Designing a nanobody against bacterial citrate lyase acyl carrier protein

Target sequence: MKMGQAGTLESNDIIITVSEAEKGSGIQVELTSIVLPQFGQMIRHTLERVCQHEGVTDVLITASDKGALDYTIAARLKTALQRAGMI

Starting nanobody: QVQLQESGGGLVAAGGSLRLSCAASGNIFSIGAMGWYRQAPGKERELVASIFRRGTTAYADSVKGRFTISRDNAKNTVYLAMASLKPEDTAVYYCAAEEKRPGYVVVSEENDADYWGQGTQVTVSS

Computed backbone of the complex, before any changes:
Amino acid sequence: MKMGQAGTLESNDIIITVSEAEKGSGIQVELTSIVLPQFGQMIRHTLERVCQHEGVTDVLITASDKGALDYTIAARLKTALQRAGMI
Amino acid sequence: QVQLQESGGGLVAAGGSLRLSCAASGNIFSIGAMGWYRQAPGKERELVASIFRRGTTAYADSVKGRFTISRDNAKNTVYLAMASLKPEDTAVYYCAAEEKRPGYVVVSEENDADYWGQGTQVTVSS
């Protein structure tokens, strides 16, 4: 199973793990975060935009967020995808 | 609607162990994650451990290596095995659950969840 991880648990960072998901499952996100659950959609939106740009359609993303900025989230996800061999 | 019932709290000496249980009932298929929060006197509730439907777990730094969260799907029950207990672990422990959202589920460190249990007291004596 292809997996990749990037990031840290430091303040203003996010640690992201990606793994292949079943064809047709789409982008699935399991998130632990300092944000309230209803604001998780903003983080998911950033993750989804990176996947769309990189051509990744079916992926499980597990993340622990300590207040990362959108740029940081995008960079960590791209690196995790590269490390998993998905891009 | 989901109901959560905790059990297993009590008084234990420092260095000891306890296992907490949380049984879920009602619309359990809507749950994407379950977890444990704790609240010590005069403090805000804090996330202790969580487990997602797919089995991913996460822990607060203060309990990592000492606490283990697990799930028995047949019983719809989540467990928190607590070892090497310290007086600082004294708190009311609350079971919590988060509903799945389209394409994601979030466990919040900010003391917020969709469903809460009544709490069970854990007291660790020095």

The site centres on a target strand that includes Val29 to Ser33, with the loop and helix that follow it. The nanobody's third binding loop, CDR3, pairs with this strand through backbone hydrogen bonds, while its CDR2 sits around target Glu30. All structures and outcomes here are computed predictions, with nothing measured in a lab. Each step makes one or more swaps in the incumbent, the best binder so far.

1. Does S108Y in CDR3 weaken or strengthen the binder's grip? Prediction: It weakens it greatly. Binder Ser108 hydrogen-bonds to the backbone of target Val35 and rests against Pro37, whereas the tyrosine variant has no reliable placement. In the loop as it stands, the serine's bond may be an important anchor.

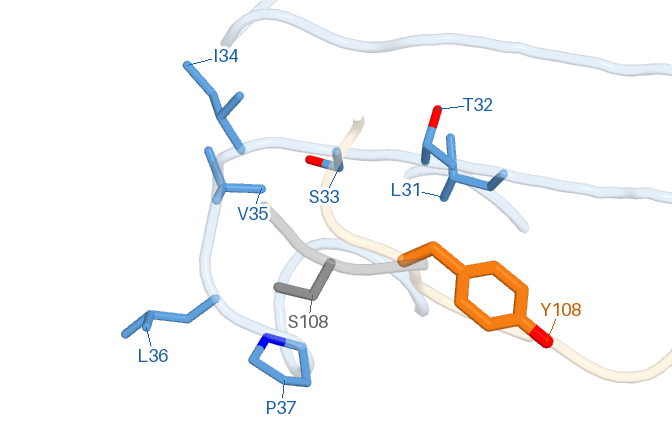
S108Y near target Ser33 to Pro37, with the old side chain gray, the new one orange and target residues blue. The close-ups each come from a single predicted structure, whose polar contacts are dashed; only those that persist from model to model count as bonds in the text.

2. Where does S108L belong: stronger binder, weaker binder or no change? Prediction: A much weaker binder. Leucine has no hydroxyl to offer target Val35, and the binding arrangement becomes uncertain. This too suggests that the starting loop relies on the serine's bond.

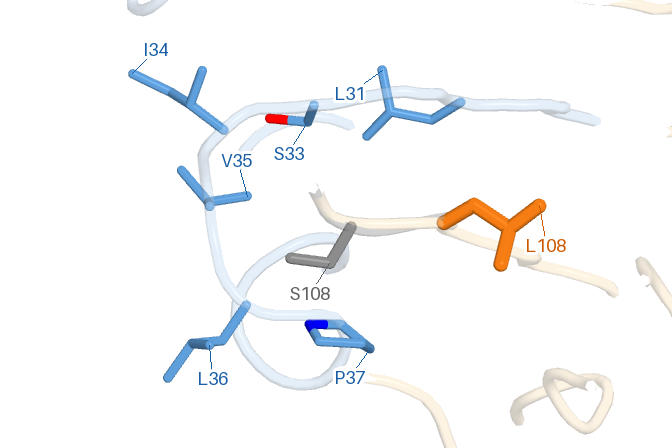
S108L laid onto the incumbent's pose, near target Val35, Leu36 and Pro37.

3. Does F52L in CDR2 cost any binding? Prediction: Yes, a great deal. Binder Phe52 lies against target Glu30 and Leu31, and with leucine the complex cannot be modelled with confidence. A broad, flat ring probably covers this stretch of strand better than a smaller, branched side chain.

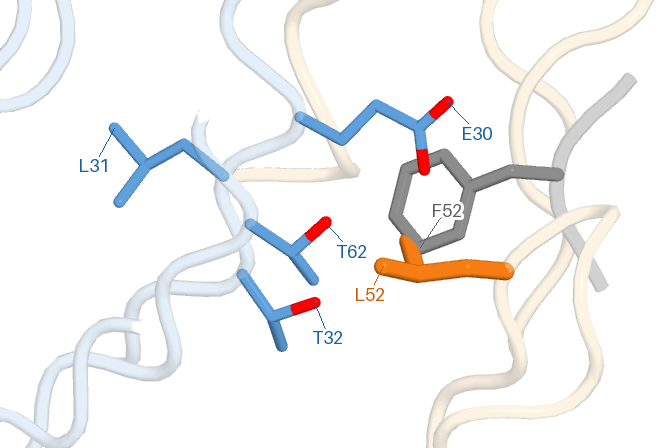
F52L beside target Glu30, Leu31, Thr32 and Thr62.

4. Tighter or looser binding after Y104N in CDR3? Prediction: Far looser. Binder Tyr104 spans target Val29 on the strand and Gln41 and Arg44 on the helix side. The asparagine variant finds no convincing fit, perhaps because a short amide cannot bridge these surfaces.

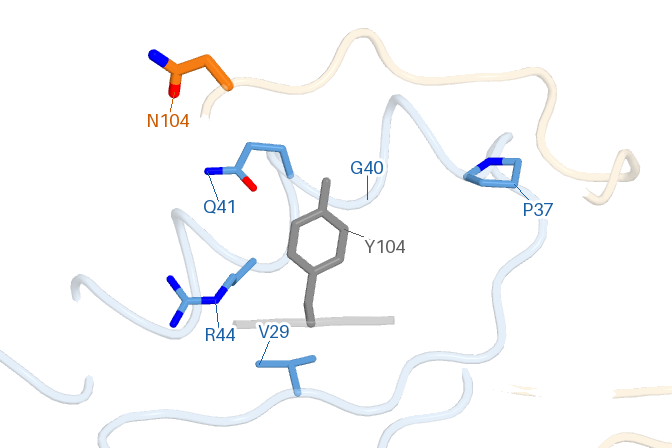
Y104N overlaid on the incumbent's pose, near target Val29, Gln41 and Arg44.

5. With G103W in CDR3 as the only difference from the incumbent, does binding stay the same? Prediction: No, it falls sharply. The backbone of binder Gly103 hydrogen-bonds to target Val29 and Arg44, but with tryptophan the docking is unresolved. So close an approach may require glycine's small size or its freedom to bend.

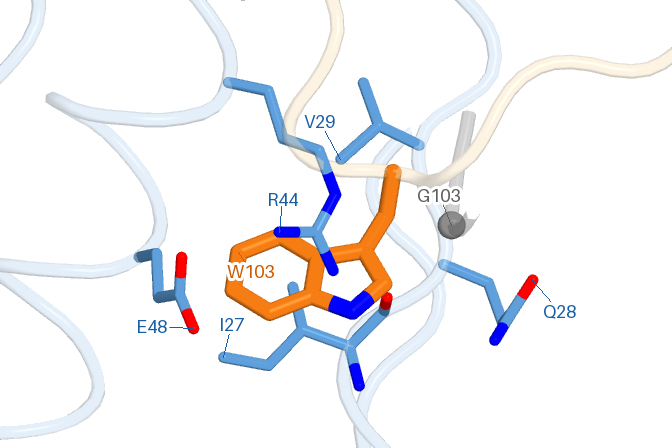
G103W placed on the incumbent's pose, near target Gln28, Val29 and Arg44.

6. Do F52E and R54N together in CDR2 weaken or strengthen the grip? Prediction: They weaken it severely. Binder Phe52 and Arg54 both touch target Glu30 and reach Leu31 and Leu60, respectively. The variant has no dependable binding mode. Adding a negative charge and removing a positive one beside a glutamate is plausibly unfavorable, though this step cannot apportion the blame.

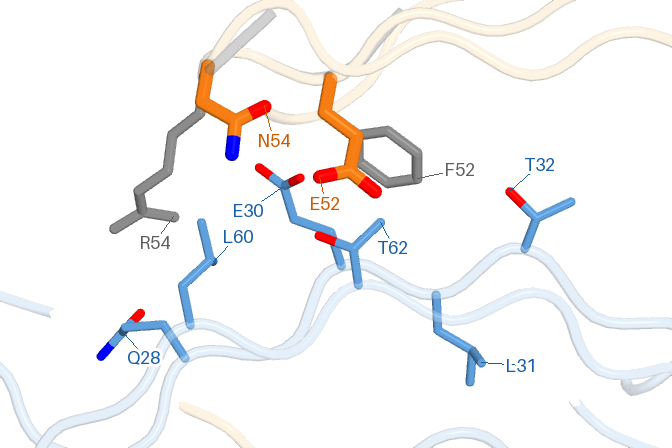
F52E and R54N laid onto the incumbent's pose, around target Glu30, Leu31 and Leu60.

7. Which bin fits E109D in CDR3: stronger, weaker or unchanged? Prediction: Much weaker. Binder Glu109 pairs backbones with target Ser33, leans on Ser33 and Ile34, and forms a salt bridge with Lys66. Aspartate keeps the charge yet leaves the binder's position uncertain, so the extra carbon of reach may matter.

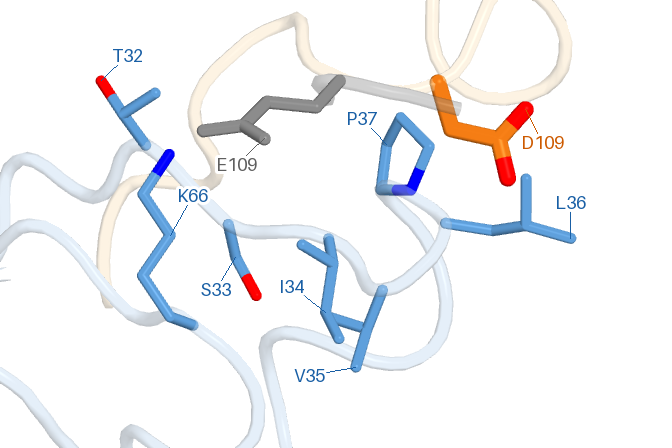
E109D overlaid on the incumbent's pose, near target Ser33, Ile34 and Lys66.

8. Is there a binding cost to V107A in CDR3? Prediction: Yes, a large one. Binder Val107 makes backbone hydrogen bonds with target Leu31 and Ser33. Alanine could make these too, so the contacts do not explain why no clear complex emerges. Valine's preference for a strand shape may help align the backbone.

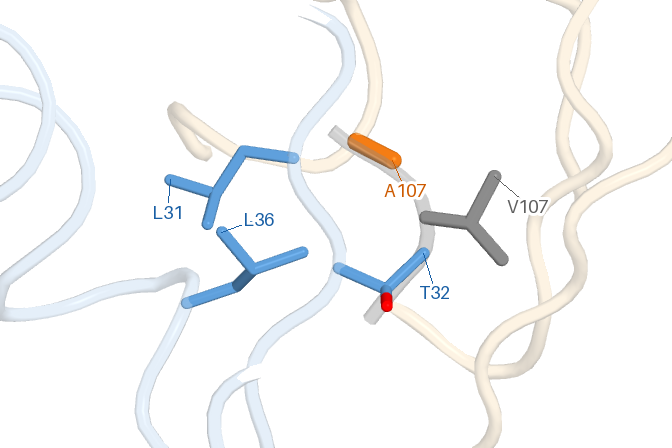
V107A near target Leu31, Thr32 and Leu36.

9. Is binding tighter or looser after P102G in CDR3? Prediction: Tighter. Binder Pro102 only grazes target Arg44, and glycine makes no lasting contact, so direct interactions do not account for the gain. Removing proline's ring may let the neighboring residues settle better along the strand. P102G is carried forward.

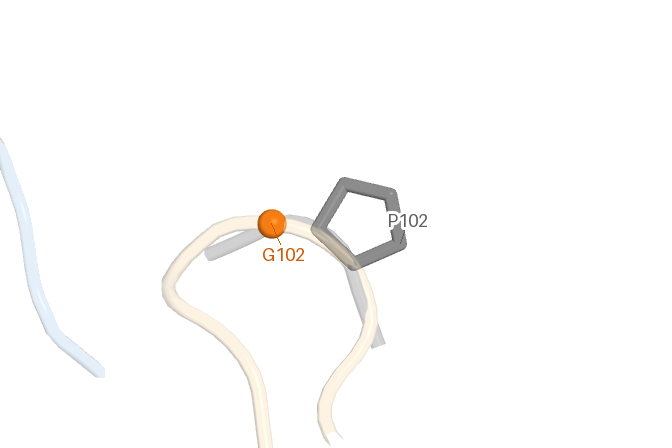
P102G, with no target residue close enough to draw.

10. If Y104N and E109D are the only differences from the new incumbent, does binding hold steady? Prediction: No, it drops steeply. Binder Tyr104 rests on target Val29 and Arg44, and binder Glu109 reaches target Lys66, but the double variant cannot be placed reliably. Each swap is harmful alone in the starting design, and binder Gly102 does not rescue the pair.

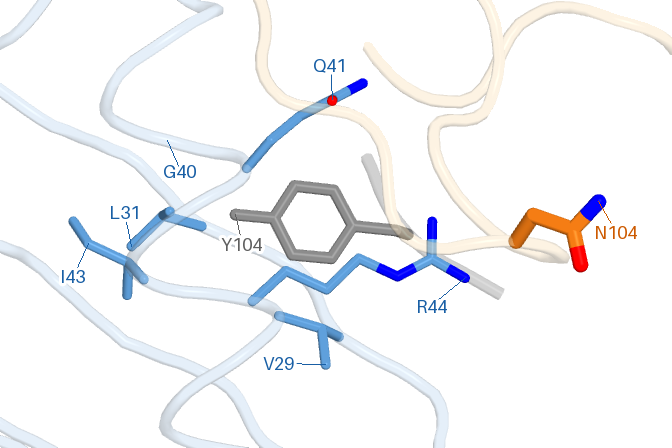
The Y104N swap laid onto the incumbent's pose, near target Val29, Gln41 and Arg44.

11. Does R54V in CDR2 strengthen or weaken the hold on the target? Prediction: It weakens it greatly. In this incumbent, binder Arg54 lies against target Glu30 and Leu60 and forms a salt bridge with Glu30. Valine still touches Glu30 but loses the bridge and Leu60, suggesting that length and charge both help. A new contact between binder Val105 and target Glu30 does not compensate.

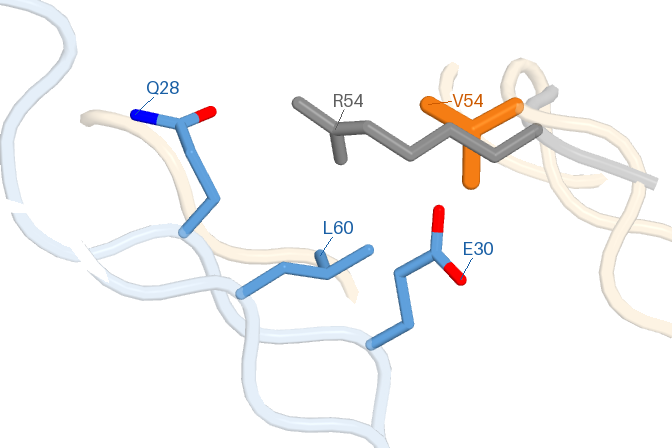
R54V beside target Gln28, Glu30 and Leu60.

12. Where does S108Y belong on the present incumbent: stronger binder, weaker binder or no change? Prediction: Stronger binder. Here binder Ser108 merely brushes target Ser33 and Leu36, while tyrosine lies across Val35, Leu36, Pro37 and Gly40, a largely nonpolar patch suited to a ring. Only P102G separates this variant from that of step 1. With binder Gly102, the serine has no bond to target Val35 to lose, and a freer loop may accommodate the ring. S108Y joins the incumbent.

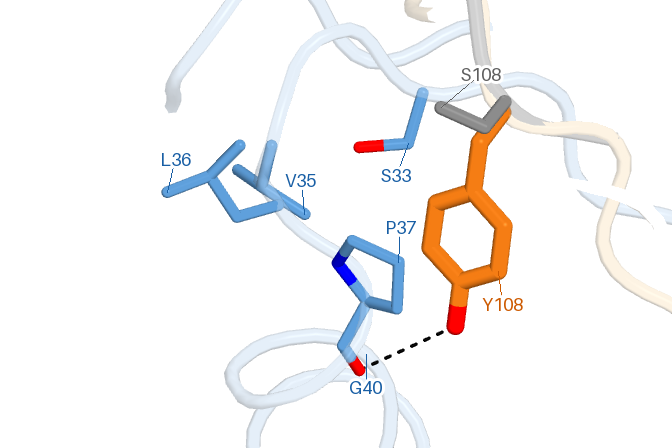
S108Y with target Val35, Leu36, Pro37 and Gly40.

13. Does F29S in CDR1 cost anything in binding? Prediction: No real cost; binding holds. Neither phenylalanine nor serine at binder position 29 keeps in contact with the target. Binder Glu109 loses its touch on target Thr32, apparently with little effect. The swap is not kept.

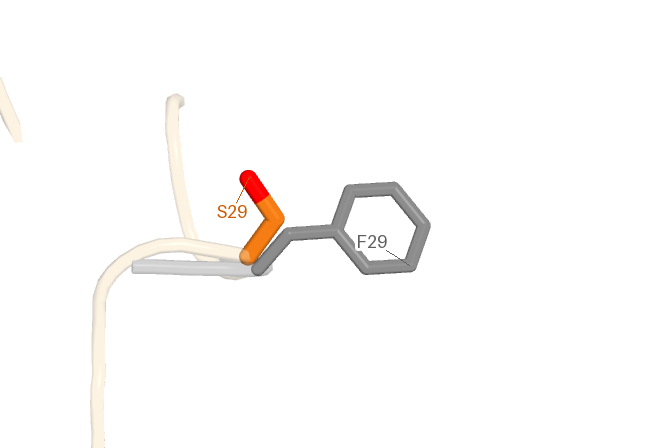
F29S, with no target residue near enough to show.

14. Tighter or looser after E110D in CDR3? Prediction: Neither, really. Both acids at binder position 110 just skim target Ile34 and Leu36, so shortening the side chain probably gives up little. The incumbent stays.

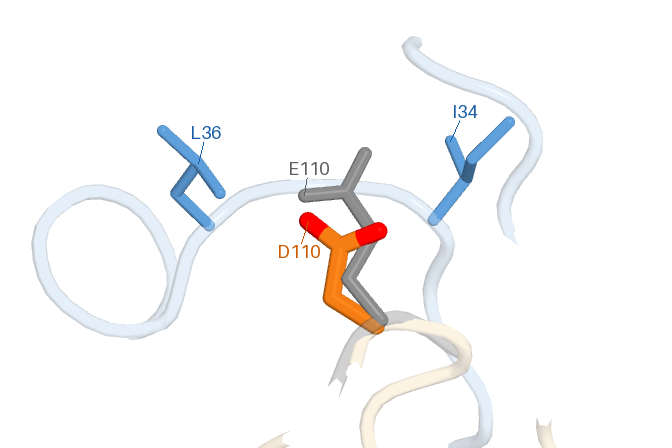
E110D near target Ile34 and Leu36.

15. If only E110N and N111G change, both in CDR3, does binding remain the same? Prediction: No, it increases. Binder residue 110 still skims target Ile34 and Leu36, and binder residue 111 has no persistent contact before or after. Binder Tyr104 even loses a hydrogen bond to the backbone of target Arg44, so the contacts leave the gain unexplained. Less charge or more flexibility might help, but neither swap can be credited alone. Both are carried forward.

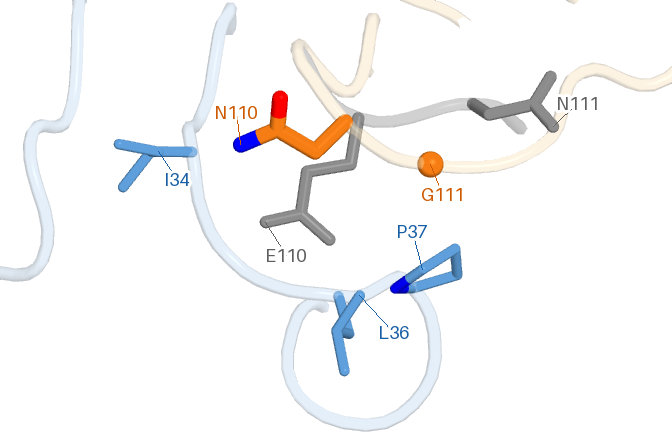
E110N and N111G near target Ile34, Leu36 and Pro37.

16. Do Y108P and E109L together in CDR3 weaken or strengthen the grip? Prediction: They weaken it greatly. Proline gives up the tyrosine's coverage of target Val35, Leu36, Pro37 and Gly40, scarcely reaching Ser33 and Val35. Leucine retains the glutamate's packing and backbone pairing but cannot form its salt bridge with target Lys66. Either loss could be responsible. A new salt bridge from binder Asp61 to target Lys66 and a hydrogen bond from binder Tyr104 to target Glu48 do not make up the difference, and neither swap is kept.

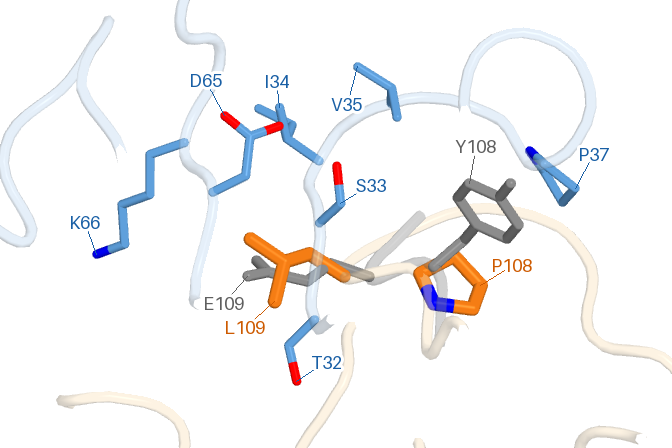
Y108P and E109L near target Ser33, Val35, Pro37 and Lys66.

The best design carries P102G, S108Y, E110N and N111G. Its interface is confidently modelled, and it is predicted to bind far better than the starting nanobody.

Final sequence: QVQLQESGGGLVAAGGSLRLSCAASGNIFSIGAMGWYRQAPGKERELVASIFRRGTTAYADSVKGRFTISRDNAKNTVYLAMASLKPEDTAVYYCAAEEKRGGYVVVYENGDADYWGQGTQVTVSS

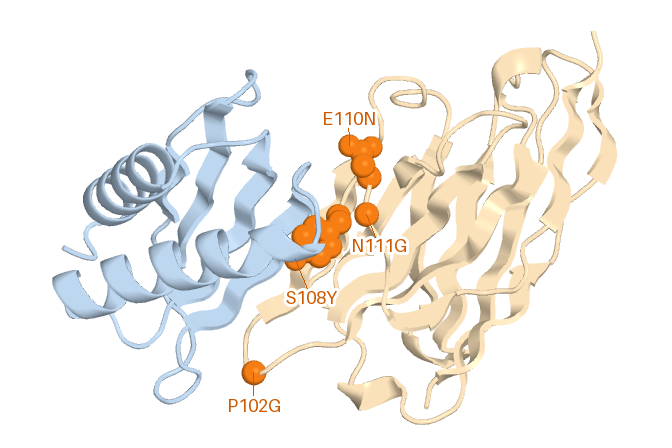
The final complex, with the target pale blue, the binder pale orange and side chains that differ from the start as orange spheres.

What does this target want from a binder? The predictions favor a CDR3 whose backbone pairs with target Val29, Leu31 and Ser33 through binder Gly103, Val105, Val107 and Glu109. Along that loop they prefer tiny glycine at 103, an aromatic ring at 104, strand-forming valine at 107 and an acid at 109 long enough to reach target Lys66. In CDR2, they favor a flat ring at 52 and a long, positive side chain at 54, both beside target Glu30.

Tyrosine at binder position 108 is favored over the target's nonpolar patch when position 102 is glycine, but disfavored when it is proline. Binder Asn110 and Gly111 are favored as a pair. The predictions argue against shrinking binder side chains 52, 54, 104, 107 or 109, adding bulk at 103, or combining proline at 108 with leucine at 109.